User: How can an antibody grip a surface that mixes exposed hydrophobic side chains, acidic residues and a stretch of β-strand? The target is a plasmid stabilization protein from Verrucomicrobiae.

Target sequence: MLDFQFHPEADREADHEFDYLRIHGGDIVASRFLDALEHAIHSCRSHPLLYRMFDKNIRRVILHKPFGEYYLPFVVLDKTIYILAVAHAKRKPFYWRDRLGDTKSL

Starting antibody Fv: VH: QVQLVQSGAEMKKPGSSVKVSCKASGGGFLSHEYDWVRQAPGQGLEWMGGIVPLLREAKYAEKFQGRLTITADRATNTAYMELSSLRFEDTAIYYCARDAGRSGSPSYYDYWGQGTLVTVSS VL: DIVMTQSPLSLPVTPGEPASISCRSNQSLVDSNGKTLLNWYLQRPGQSPQVLIYFASNRYPGVPDRFSGSGSGTDFTLKISRVEAEDVGVYYCMQSLQIPYTFGPGTKVDIK

This is the structural model for those sequences.
Amino acid sequence: MLDFQFHPEADREADHEFDYLRIHGGDIVASRFLDALEHAIHSCRSHPLLYRMFDKNIRRVILHKPFGEYYLPFVVLDKTIYILAVAHAKRKPFYWRDRLGDTKSL
Amino acid sequence: QVQLVQSGAEMKKPGSSVKVSCKASGGGFLSHEYDWVRQAPGQGLEWMGGIVPLLREAKYAEKFQGRLTITADRATNTAYMELSSLRFEDTAIYYCARDAGRSGSPSYYDYWGQGTLVTVSS
Amino acid sequence: DIVMTQSPLSLPVTPGEPASISCRSNQSLVDSNGKTLLNWYLQRPGQSPQVLIYFASNRYPGVPDRFSGSGSGTDFTLKISRVEAEDVGVYYCMQSLQIPYTFGPGTKVDIK
């Protein structure tokens, strides 16, 4: 199973979405979002090739229901999954693309 | 600002258990590793183990396998260690420390808790 | 396990003079990406440890310029160019290349 790392902005997005869901949906909903996030990361680490490339070398995983509006764009670098964003589908498409240049700092 | 606040001092008898908490504030709880490091009186530092809260993946020094449990409560941004079957030599200050890396790659501890004294005596 | 040693274990100093602390590991601390996983911490009396130097030679933000780290592989040095009274405490090197992560025994720096 591969290692993984968050881009710093992906880390902030995870915190922000957890807090947002806790405030508006309560502790149970927010906890289930983190479970969905954990599951998605585990799946990428175990089976990265199941996620086809959709922008050069960038792949994505969609969180399971009811969080299907969230997705994680990621790249595979050596033996590490680098997660570029914790993205909501309603945000501008590819707003996280420039984060790919930051992978050299890994 | 990132801050790690630990639970208060504990007095314990041999054979009992202790649970120490480490509450993180200032962001980054989910993706950083939180490690436990102890220091016996007048001695150096000893790494015990750590956890990445998002993954709930814990790792342990072999020496503590079987009696150390490290957990995280993602809702309250709190990491815990529980050490069972306490012995006199477990008397130490227990520190939590945050690894600056965002999971997957070890680096260095950028923030430390204030320490929790655990005294094991009859 | 990776064994870390330090020399000296006790270092009495005069303010204004330089100080040097040696740390040695029994195997290379360079990872597969070329990163050296050797860090230096200071524990002042009655305080938690704090990072001074990471990855052998990088000063953590806010650490005074008088602290410098050098070395690679198995031999490392922490230097204090001009010791000040606030530098009193125990200095630990630590490897984070493989579990269990291990500290050196510490070097106690005291004013003469």

Expert: It has to cover the greasy patches while giving nearby polar groups suitable partners. All structures and outcomes here are computed, and none is measured. H: and L: mark the antibody's heavy and light chains, each numbered sequentially; unprefixed residues belong to the target.

User: The first trial is H:S105N, in CDR-H3, where serine hydrogen-bonds to Q5. What happens?

Expert: The modelled interaction gets weaker, so serine stays. No reliable pose emerges; perhaps the larger amide fits poorly beside the strand.

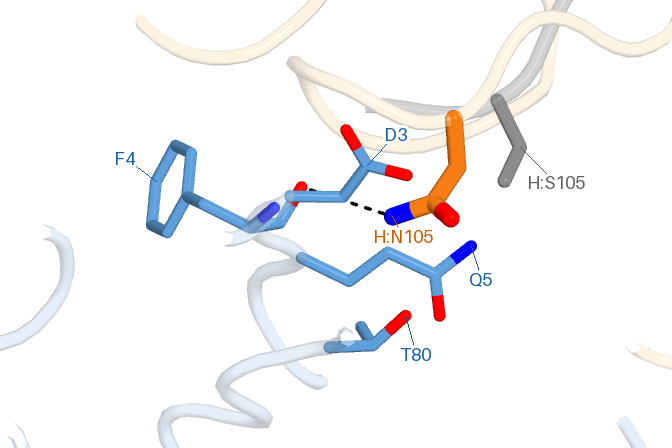
H:S105N near D3, F4, Q5 and T80, with the old side chain gray, the new one orange and target residues blue. These views use one predicted model apiece and draw its polar contacts as dashes; only those that persist from model to model count as bonds in the text.

User: What about H:S103G? This CDR-H3 serine rests against F4.

Expert: The modelled interaction gets much stronger, and this becomes the parent sequence, the basis for further replacements. Glycine only grazes F4 and Q5, but H:G104 gains a backbone-to-backbone hydrogen bond with F4, and H:S105 switches its bond from Q5 to D3. Glycine's flexibility probably lets the loop settle along the strand.

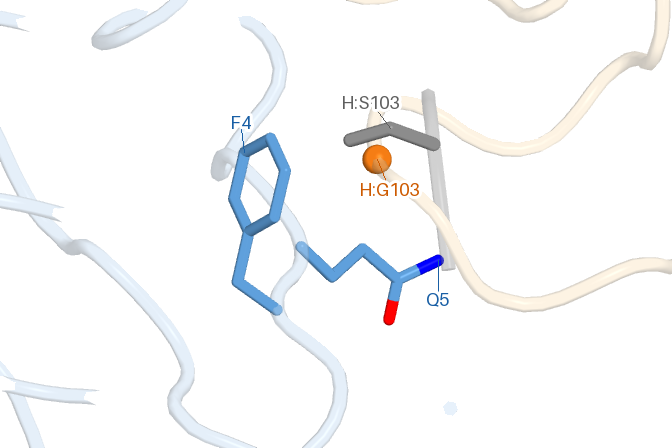
H:S103G beside F4 and Q5.

User: And H:G103L, at that lightly touching glycine?

Expert: It is predicted to be very harmful. With no dependable pose, crowding by leucine is only a guess.

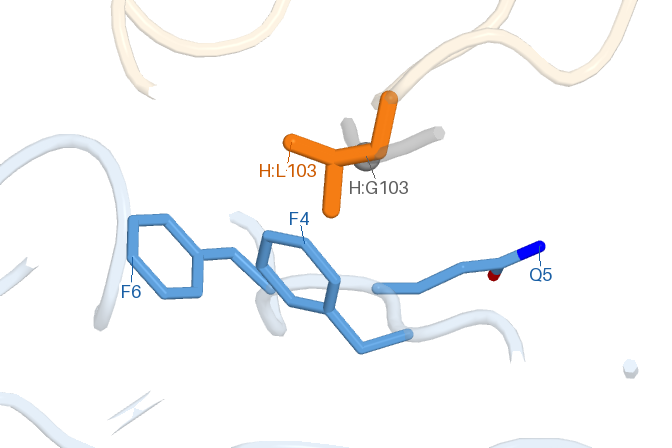
H:G103L with F4, Q5 and F6.

User: Next door, H:G104 pairs with the backbone of F4. How does H:G104S fare?

Expert: It is predicted to be helpful and joins the parent sequence. Serine keeps the pairing, lies against F4, and adds hydrogen bonds to D3 and the F4 backbone. These plausibly outweigh the lost salt bridges from H:E57 to R45 and H:R74 to E38.

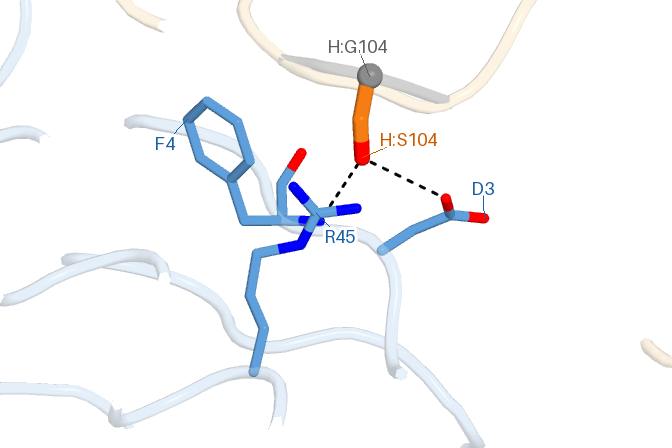
H:G104S with D3, F4 and R45.

User: What if H:S104A removes the hydroxyl from that serine bonded to D3 and F4?

Expert: The modelled interaction weakens. Alanine retains the backbone pairing and F4 packing but loses the other hydrogen bonds, suggesting that the hydroxyl itself matters.

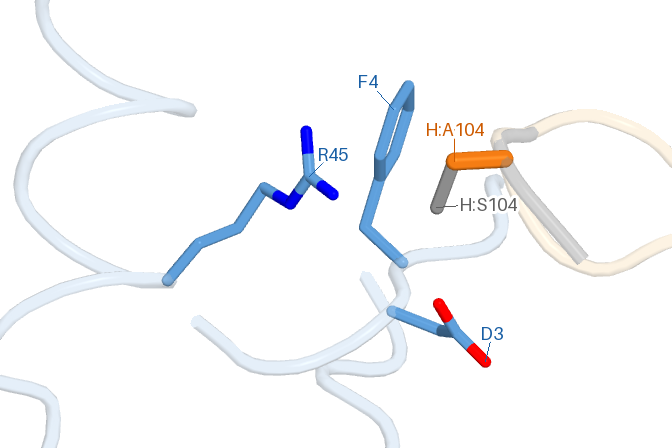
H:S104A with D3, F4 and R45.

User: How about H:G103T, where glycine skims F4 and Q5?

Expert: The prediction is a much weaker interaction. Yet threonine hydrogen-bonds to the F4 backbone and presses on Q5, and both lost salt bridges return. The contacts don't explain this; the loop may need a shape that glycine adopts most easily.

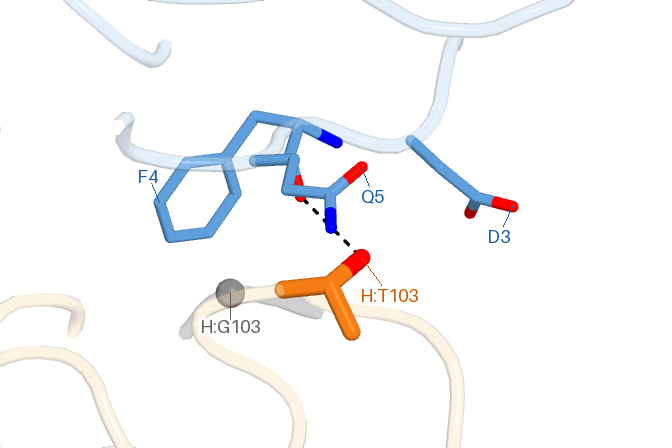
H:G103T beside D3, F4 and Q5.

User: In CDR-H2, H:L54 nestles against F6, L34 and L37. What does H:L54F do?

Expert: This replacement is predicted to be harmful. The ring keeps L37 but trades F6 and L34 for F4, E38 and I41. Leucine's shape seems better matched to the hydrophobic patch between strand and helix.

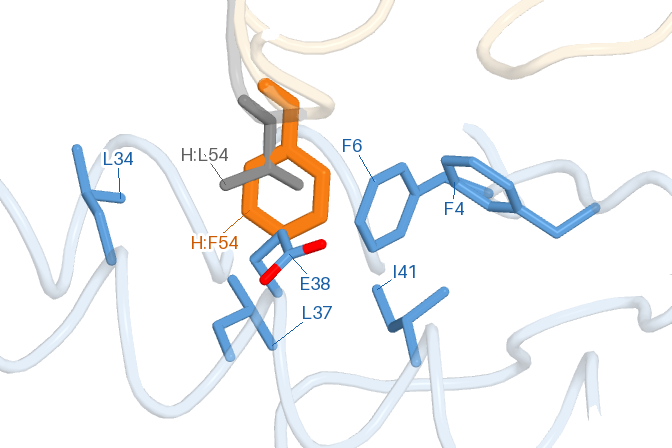
H:L54F among F4, F6, L34, L37, E38 and I41.

User: H:R56, also in CDR-H2, forms salt bridges with D35 and E38. What comes of H:R56P?

Expert: The modelled interaction gets stronger, and proline enters the parent sequence. It gives up those bridges and sits against E38, which H:L54 now contacts too. Proline may steady the loop, while exposed salt bridges often contribute little because water competes for the charges.

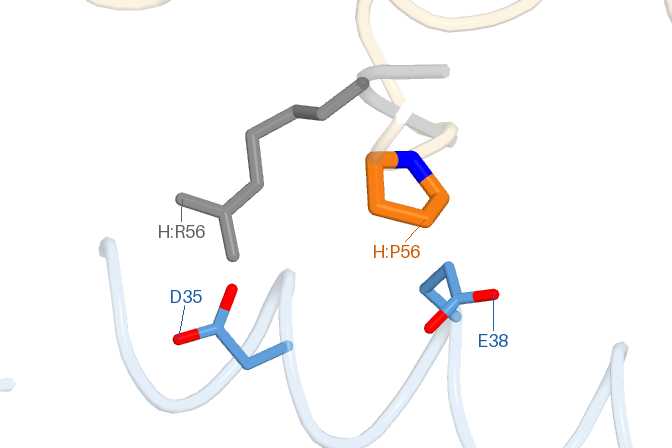
H:R56P facing D35 and E38.

User: And H:S104W, replacing the serine that engages D3 and F4?

Expert: A large weakening is predicted, with no trustworthy pose. Tryptophan presumably is too bulky and cannot reproduce the hydroxyl's bonds.

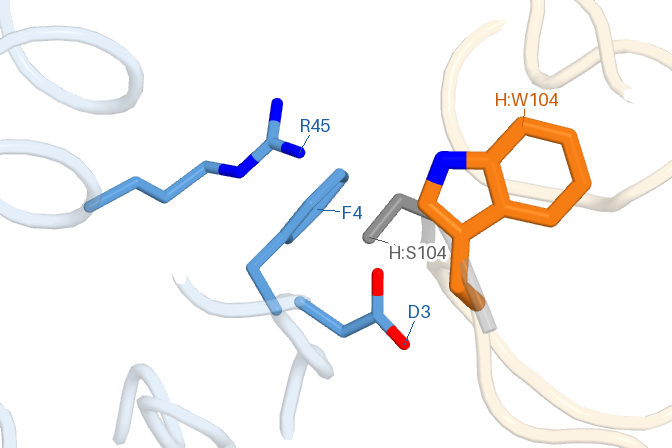
H:S104W with D3, F4 and R45.

User: In CDR-H1, H:L30 touches L34. How does H:L30W compare?

Expert: The modelled interaction comes out weaker. Tryptophan keeps L34, reaches F18, and both touches and hydrogen-bonds to D15. H:L54 also gains contact with F4, and H:S105 with Q5. These additions leave the decline unexplained.

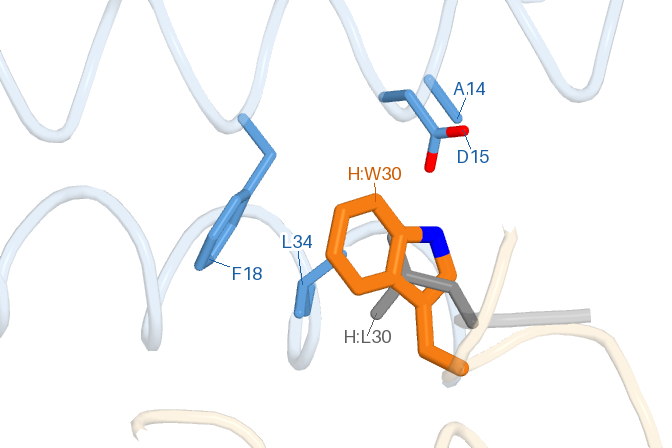
H:L30W near A14, D15, F18 and L34.

User: H:G27, in the same loop, just brushes D15. What about H:G27N?

Expert: It is predicted to be harmless but no real gain, so glycine stays. Asparagine only grazes R12 and D15, consistent with a peripheral position.

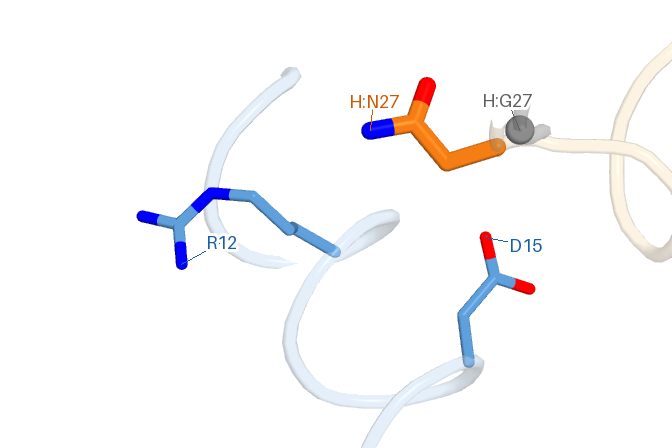
H:G27N near R12 and D15.

User: H:R102 in CDR-H3 pairs with the F6 backbone, lies against P8 and D11, and forms a salt bridge with D11. What follows from H:R102F?

Expert: Phenylalanine is predicted to be harmful. It keeps the pairing and packing and adds contact with F6, but cannot form the salt bridge. Elsewhere, H:L30 meets D15, while H:G28 loses its backbone hydrogen bond to D15 and H:L54 leaves E38. The missing charge is a likely cause.

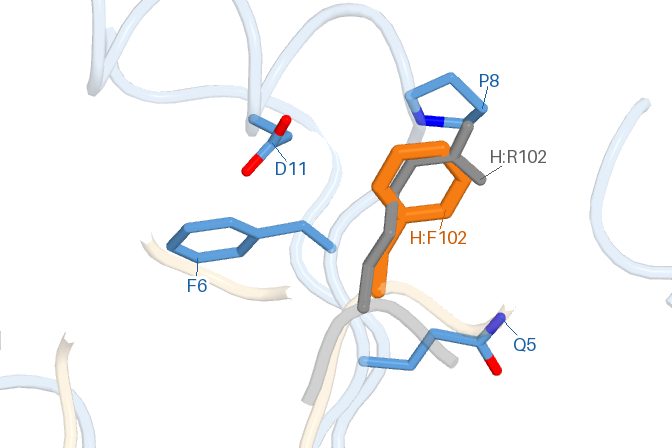
H:R102F with Q5, F6, P8 and D11.

User: What does H:G103D do at the glycine bordering F4 and Q5?

Expert: The modelled interaction gets far weaker, and no credible pose results. Serine, leucine, threonine and aspartate all trail glycine, pointing to a constraint of space or backbone shape more than charge.

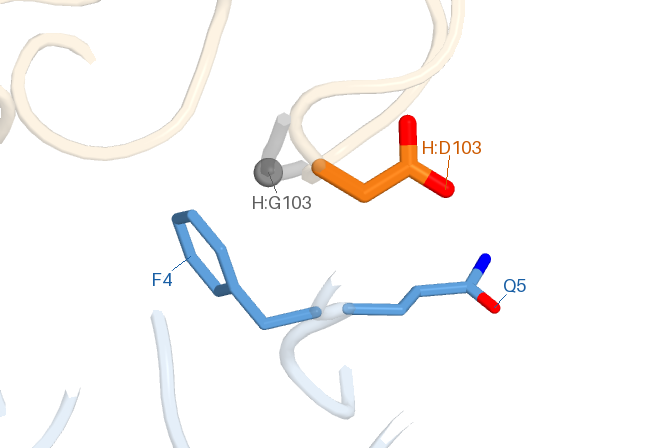
H:G103D beside F4 and Q5.

User: H:L55 in CDR-H2 leans on F4. How does H:L55W turn out?

Expert: It is predicted to be strongly harmful. Tryptophan leaves F4 for E38, I41, H42 and R45 on the helix, and H:L54 loses E38. The ring probably cannot fit where leucine sits.

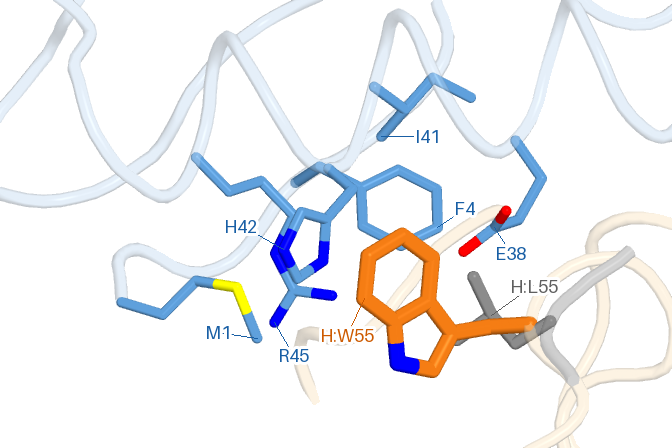
H:L55W among M1, F4, E38, I41, H42 and R45.

User: And H:G27S, at the glycine that grazes D15?

Expert: The modelled interaction is essentially unchanged, and glycine is retained. Serine makes similarly faint contact with D15, apparently too little to matter.

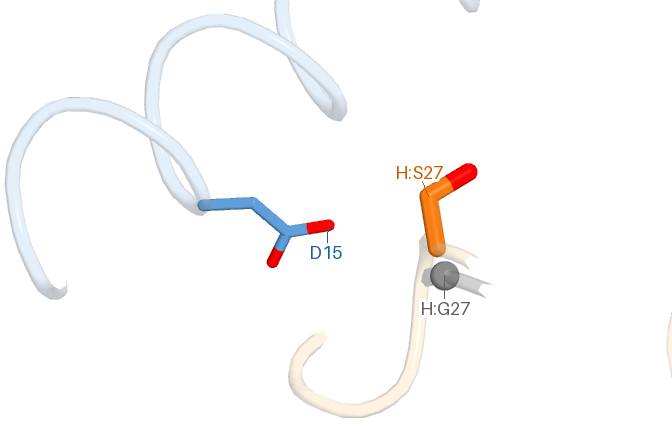
H:G27S near D15.

User: What about H:L55H, replacing the leucine against F4?

Expert: The modelled interaction weakens sharply, leaving no reliable pose. Histidine is flat and more polar; together with tryptophan's result, this suggests F4 favors a compact aliphatic partner.

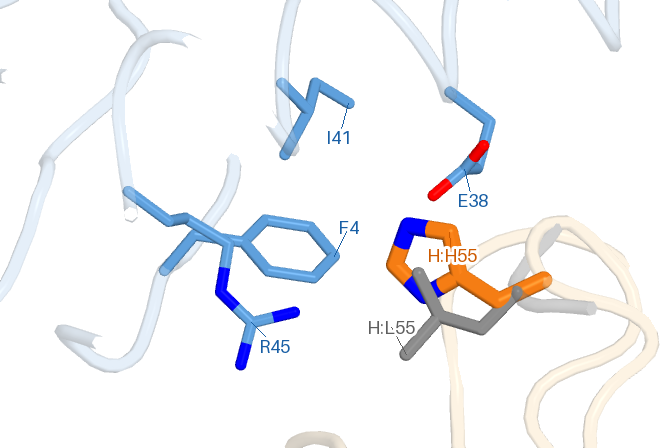
H:L55H, overlaid on the earlier design's pose, with F4, E38, I41 and R45.

User: Which design is best overall?

Expert: The one carrying H:S103G, H:G104S and H:R56P. Its modelled interaction is much stronger than the starting design's, and its interface is predicted with confidence.

Its sequence: VH: QVQLVQSGAEMKKPGSSVKVSCKASGGGFLSHEYDWVRQAPGQGLEWMGGIVPLLPEAKYAEKFQGRLTITADRATNTAYMELSSLRFEDTAIYYCARDAGRGSSPSYYDYWGQGTLVTVSS VL: DIVMTQSPLSLPVTPGEPASISCRSNQSLVDSNGKTLLNWYLQRPGQSPQVLIYFASNRYPGVPDRFSGSGSGTDFTLKISRVEAEDVGVYYCMQSLQIPYTFGPGTKVDIK

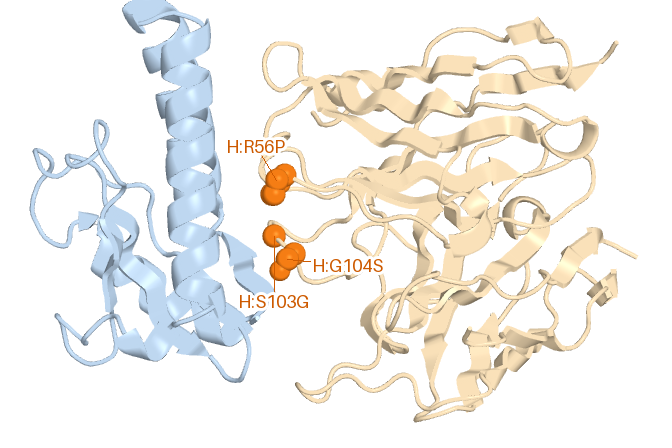
The whole final complex, target pale blue and binder pale orange, with side chains that differ from the start as orange spheres.

User: So what does this target want from a binder?

Expert: The predictions favor a CDR-H3 lying along the strand from D3 to F6. That means glycine at H:103, small hydroxyl side chains at H:104 and H:105 for D3, and arginine at H:102 for D11, with the backbones of H:104 and H:102 pairing with F4 and F6.

They also favor leucines at H:30, H:54 and H:55 covering F4, F6, L34 and L37, and proline over arginine at H:56, against E38. H:27 tolerates small polar replacements. H:G28 at D15, H:S31 at F6 and D11, framework H:R74 at F18, L34 and D35, and L:N33 at D78 also make contact, but their preferences are untested.

The predictions argue against a side chain at H:103, bulk at H:104 or H:105, aromatic rings in place of those leucines, and losing the charge at H:102. Extra contacts alone do not ensure stronger predicted binding.